Client: My target is a MafI family immunity protein from Sphingomonas: MNDIAHRVRTLGLGFTDRIESWRLGFALEYIDFNELPLAFETLYTYIDEYSEKISSTEFRELNELSQLLNTPLNSVTRGGLTDLISDQD

My starting antibody Fv, numbered sequentially along each chain (HC and LC), is: VH: EVQLVESGGGLVQPGGSLRLSCAASGFTSLSIWVHWVRQAPGKGLEWVASIHKSLGLISYADSVKGRFTISADTSKNTAYLQMNSLRAEDTAVYYCARVDVELFGGIESLSVYWGQGTLVTVSS VL: DIQMTQSPSSLSASVGDRVTITCRASQSVRNLLAWYQQKPGKAPKLLIYSASSLSSGVPSRFSGSRSGTDFTLTISSLQPEDFATYYCQQEMLGKYTFGQGTKVEIK

Consultant: All structures here are modelled, so every effect on binding is a prediction, not a measurement.

Client: HC Ser54, in CDR-H2, hydrogen-bonds to target Arg9 and Asp32 and touches Glu29. Is p.Ser54Ile beneficial, detrimental or neutral?

Consultant: Neutral, as predicted. Isoleucine loses both bonds but rests against target Gly25, Leu28 and Glu29, and HC Leu55 gains contacts. Packing may offset the lost bonds. Serine stays.

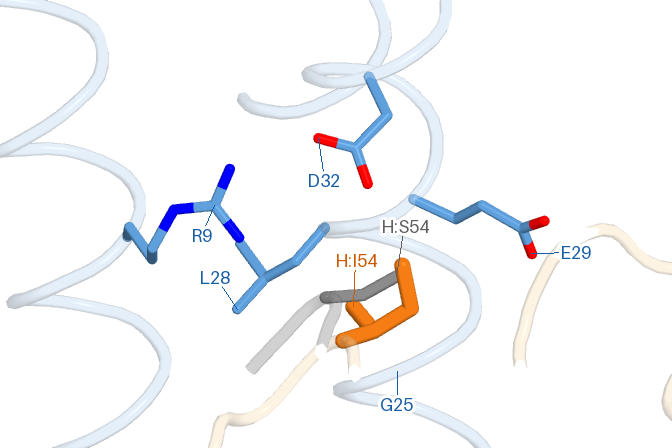
HC p.Ser54Ile near target Arg9, Leu28, Glu29 and Asp32, with the old side chain gray, the new orange and the target blue. Throughout, dashed lines are the polar contacts of just the one model drawn; the text follows the consensus of the predictions, so the two can differ.

Client: LC Arg30, in CDR-L1, forms a salt bridge with target Glu52 and hydrogen-bonds to Arg18's backbone. How would p.Arg30Lys affect complex formation?

Consultant: It is predicted to leave it unaffected. Lysine lets go of target Arg18 but keeps the salt bridge, suggesting that positive charge suffices. Arginine remains.

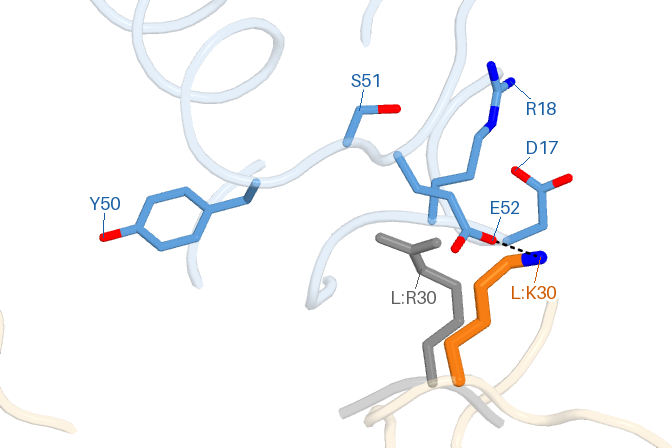
LC p.Arg30Lys near target Arg18 and Glu52.

Client: HC Leu110, in CDR-H3, lies against target Trp22. Would ordering p.Leu110Pro give me a better binder?

Consultant: Yes, a better predicted binder, and the new running best. Proline still meets Trp22, while LC Arg30 loses its bond to target Arg18. The contacts don't explain the gain; perhaps proline stiffens the loop in a useful shape.

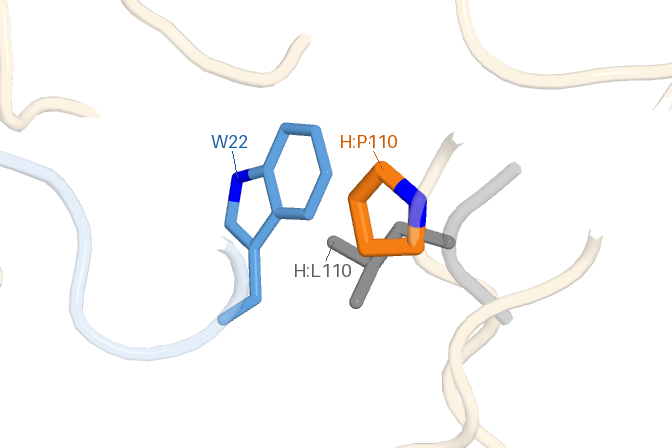
HC p.Leu110Pro beside target Trp22.

Client: LC Leu32, in CDR-L1, touches target Ile19 and Glu20. Does p.Leu32Tyr damage the interface?

Consultant: Yes, predicted binding suffers, so leucine stays. Tyrosine hydrogen-bonds to the backbone of target Arg18 and Ile19, but LC Leu93 loses its bond to target Thr16 and CDR-H2 contacts shift. Accommodating the new bonds may cost more than they return.

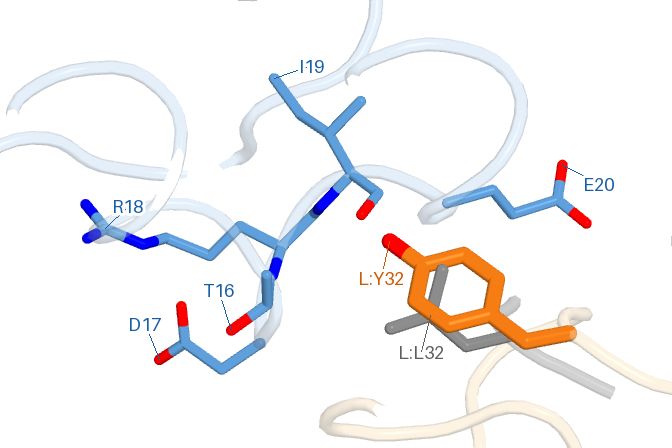
LC p.Leu32Tyr near target Arg18, Ile19 and Glu20.

Client: At that same leucine, is the p.Leu32Ile variant better, worse or the same as the running best?

Consultant: The same, by prediction. Isoleucine covers target Ile19 and Glu20 and reaches Arg18, as expected of a similar hydrophobic side chain. LC Glu91 nears target Glu20 without evident penalty. Leucine is kept.

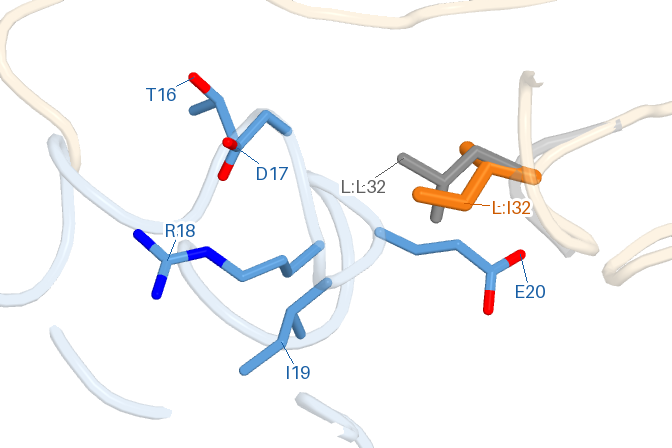
LC p.Leu32Ile near target Arg18, Ile19 and Glu20.

Client: LC Met92, in CDR-L3, rests on target Asp17. Which label fits p.Met92Arg?

Consultant: Beneficial, in the prediction, and it joins HC Pro110 in the running best. Arginine keeps the contact and adds a salt bridge to Asp17 and a hydrogen bond to its backbone. A positive charge probably suits this acidic spot better than neutral methionine.

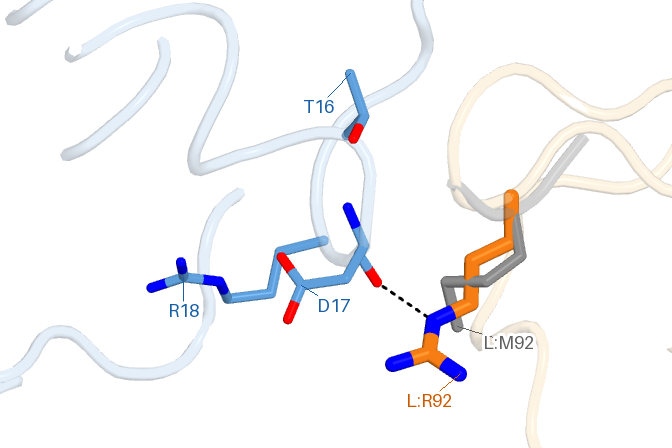
LC p.Met92Arg beside target Asp17.

Client: LC Leu32 now touches target Arg18, Ile19 and Glu20. What do you predict for p.Leu32Phe?

Consultant: Complex formation should be unaffected, and leucine remains. The ring keeps those contacts and extends to target Asp17. Bulk seems tolerable, which hints that tyrosine's trouble was its hydroxyl, though the running best has changed since then.

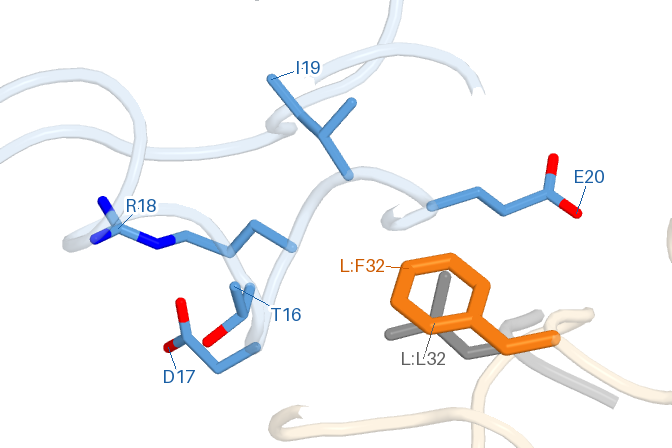
LC p.Leu32Phe along target Asp17 to Glu20.

Client: HC Glu108, in CDR-H3, lies against target Trp22, Phe26 and Tyr46, hydrogen-bonding to the last. Would p.Glu108Val buy me a better binder?

Consultant: No, an equivalent one is predicted. Valine loses Tyr46 but still meets Trp22 and Phe26, so the hydrogen bond appears dispensable. Glutamate stays.

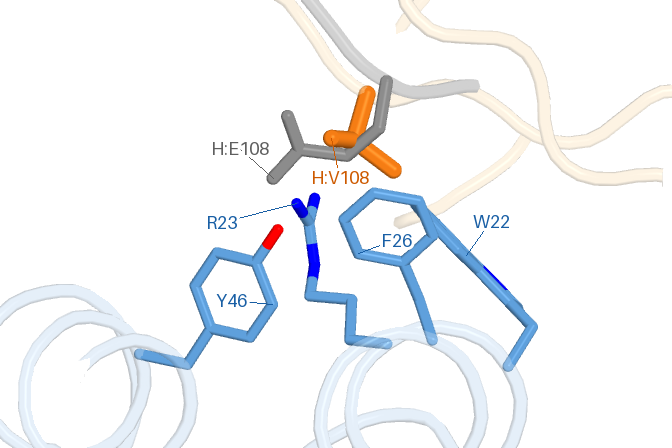
HC p.Glu108Val among target Trp22, Phe26 and Tyr46.

Client: Next door, HC Ser109 only grazes target Trp22. Does p.Ser109Pro harm the interface?

Consultant: No, binding is expected to hold. Proline settles against Trp22 and the loop reaches target Tyr30 and Phe33, but HC Val101 and Glu108 lose Trp22. That looks like an even trade, and serine is kept.

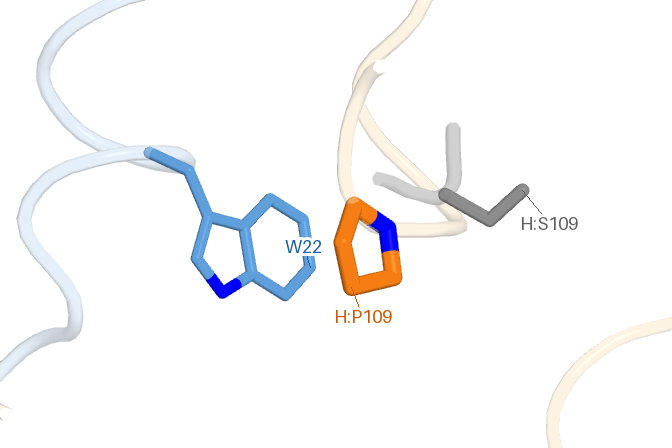
HC p.Ser109Pro beside target Trp22.

Client: LC Glu91, in CDR-L3, just brushes target Glu20 and Ser21. How does p.Glu91Leu compare with the running best?

Consultant: Far worse, the prediction says, so glutamate stays. Leucine makes no lasting target contact, and LC Ser50 gains a backbone bond to target Glu20. This doesn't explain so large a drop; glutamate may support the loop or the polar surroundings.

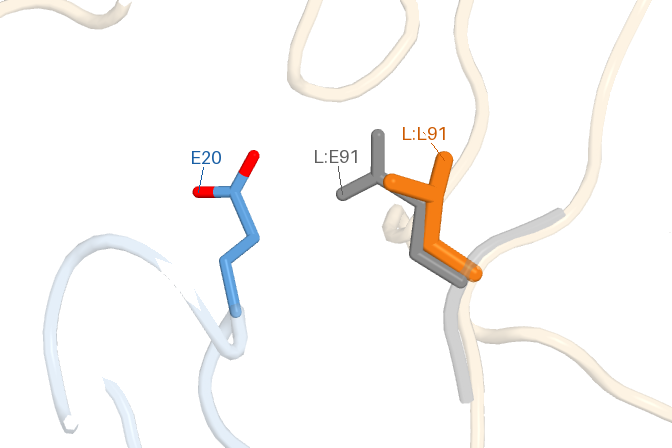
LC p.Glu91Leu near target Glu20.

Client: LC Leu93 touches target Asp17 and makes a backbone-to-backbone hydrogen bond with Thr16. How would you label p.Leu93Met?

Consultant: Predicted neutral. Methionine preserves both contacts, which makes sense for a bond that uses no side chain. Leucine remains.

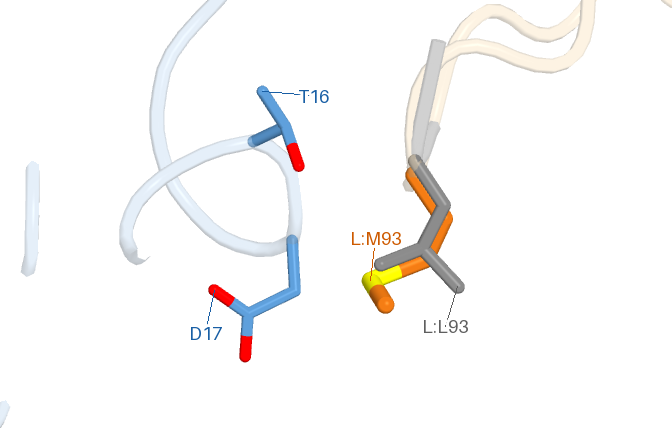
LC p.Leu93Met beside target Thr16 and Asp17.

Client: Back to LC Leu32, against target Arg18, Ile19 and Glu20. What does p.Leu32Gly do to complex formation?

Consultant: It is predicted to make little difference. Glycine scarcely reaches Glu20, but LC Glu91 gains hydrogen bonds to target Ser21, which may compensate. Leucine is retained.

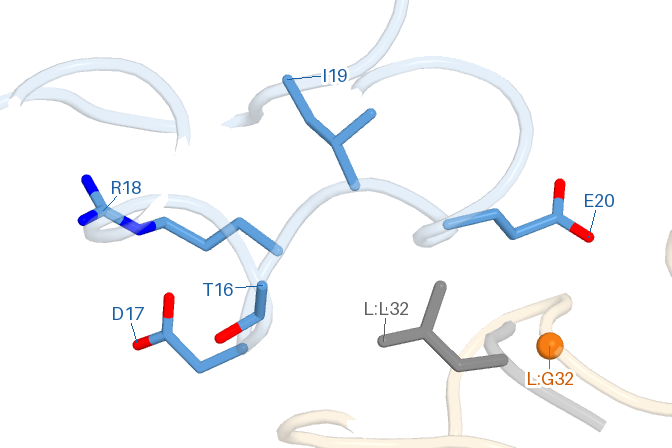
LC p.Leu32Gly near target Arg18, Ile19 and Glu20.

Client: HC Trp33, in CDR-H1, presses on target Ser21 and Trp22. Would ordering p.Trp33Glu improve my binder?

Consultant: Yes, it is predicted to bind better, and the edit enters the running best. Glutamate touches only Trp22, HC Leu55 gains target Leu28, and HC Ser29 loses a bond to target Glu29. The reason is unclear; removing the bulky ring may let neighbouring loops settle against the helix.

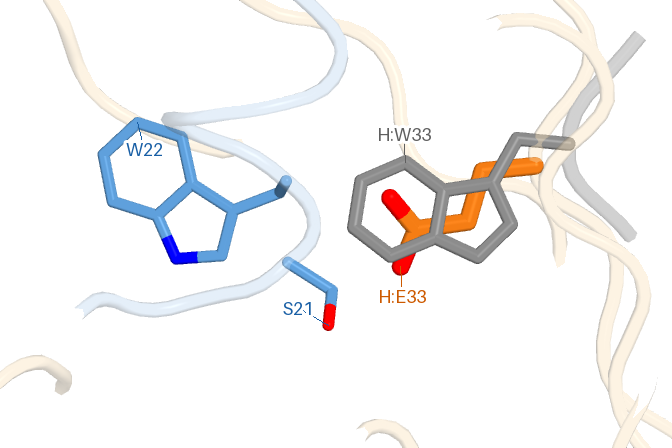
HC p.Trp33Glu beside target Ser21 and Trp22.

Client: LC Leu32 still touches target Arg18, Ile19 and Glu20. Does p.Leu32Ala damage the interface?

Consultant: Yes, predicted binding suffers greatly, so leucine stays. Alanine keeps only Glu20. Despite some new contacts, HC Glu33 loses target Trp22 and HC Ser54 loses its bond to target Arg9. Glycine was tolerated before the HC Glu33 edit, so small size alone is no explanation; the wider shift may be responsible.

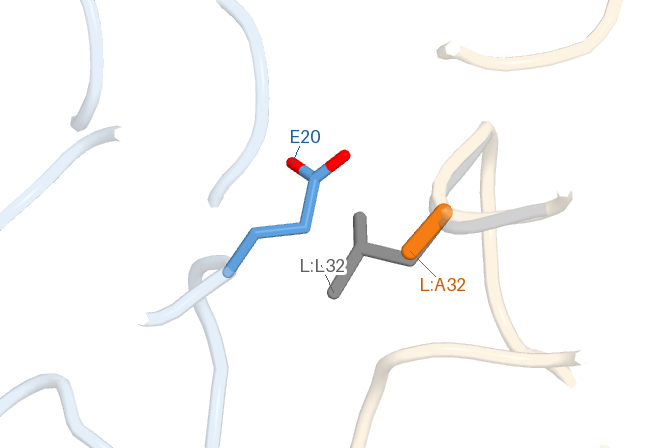
LC p.Leu32Ala near target Glu20, with the old binder laid onto the new pose.

Client: HC Glu108 now adds a salt bridge with target Arg23 to its Trp22, Phe26 and Tyr46 contacts. Is p.Glu108Pro better, worse or the same?

Consultant: The same, as modelled. Proline touches only Tyr46. As with valine, glutamate's polar bonds seem to add little, perhaps because water competes for them. The edit is not adopted.

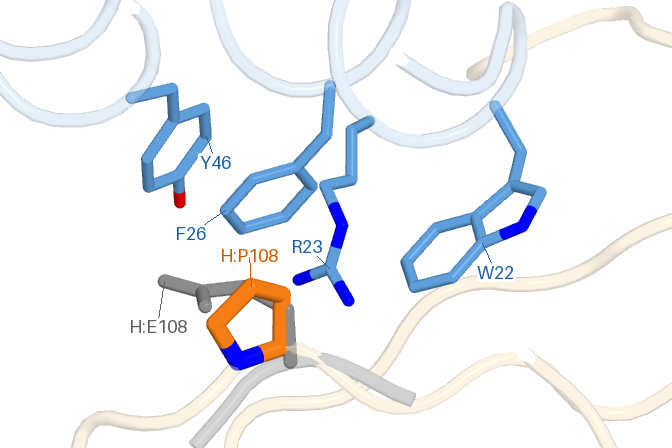
HC p.Glu108Pro among target Trp22, Arg23, Phe26 and Tyr46.

Client: HC Ser54 now touches target Gly25 and Leu28, and its backbone hydrogen-bonds to Arg9. Which label suits p.Ser54Ala?

Consultant: Neutral is the prediction. Alanine keeps all of that, so the hydroxyl appears unnecessary. Serine stays.

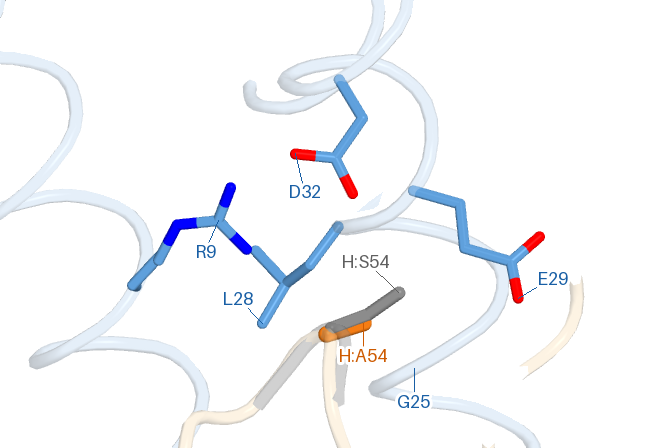
HC p.Ser54Ala near target Arg9, Gly25 and Leu28.

Client: Which design is best overall?

Consultant: The one carrying HC p.Leu110Pro, LC p.Met92Arg and HC p.Trp33Glu. It is predicted to bind far better than the start, with a confidently modelled interface: VH: EVQLVESGGGLVQPGGSLRLSCAASGFTSLSIEVHWVRQAPGKGLEWVASIHKSLGLISYADSVKGRFTISADTSKNTAYLQMNSLRAEDTAVYYCARVDVELFGGIESPSVYWGQGTLVTVSS VL: DIQMTQSPSSLSASVGDRVTITCRASQSVRNLLAWYQQKPGKAPKLLIYSASSLSSGVPSRFSGSRSGTDFTLTISSLQPEDFATYYCQQERLGKYTFGQGTKVEIK

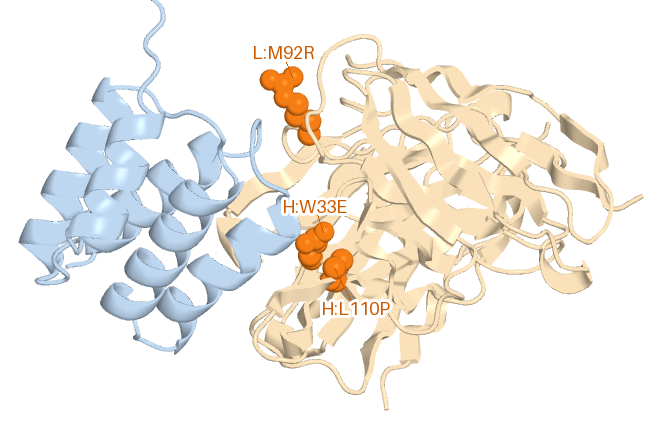
The final complex, target pale blue and binder pale orange, with changed side chains as orange spheres.

Client: What does this target want from a binder?

Consultant: The predictions favor mostly nonpolar cover for its helical face. Target Trp22 is central, surrounded by HC Glu33, Val99, Val101, Glu108 and Pro110 and LC Tyr49. HC Val101 and Leu103 meet target Phe26, and HC Leu55 and Leu57 meet target Leu13. Beside Trp22, proline is preferred to leucine at HC 110, and glutamate to tryptophan at HC 33.

Along the target's loops, they favor positive side chains facing acids: arginine or lysine at LC 30 for Glu52, and arginine at LC 92 for Asp17, although the final model shows only the latter's packing and hydrogen bond, without the salt bridge. LC 93 supplies a backbone bond to target Thr16, with leucine or methionine.

HC 54 and 108 tolerate the nonpolar replacements tried. LC 32 accepts leucine, isoleucine, phenylalanine and even glycine, but avoid tyrosine and alanine there. Avoid leucine in place of LC Glu91 too: a residue with little target contact can still matter greatly to predicted binding.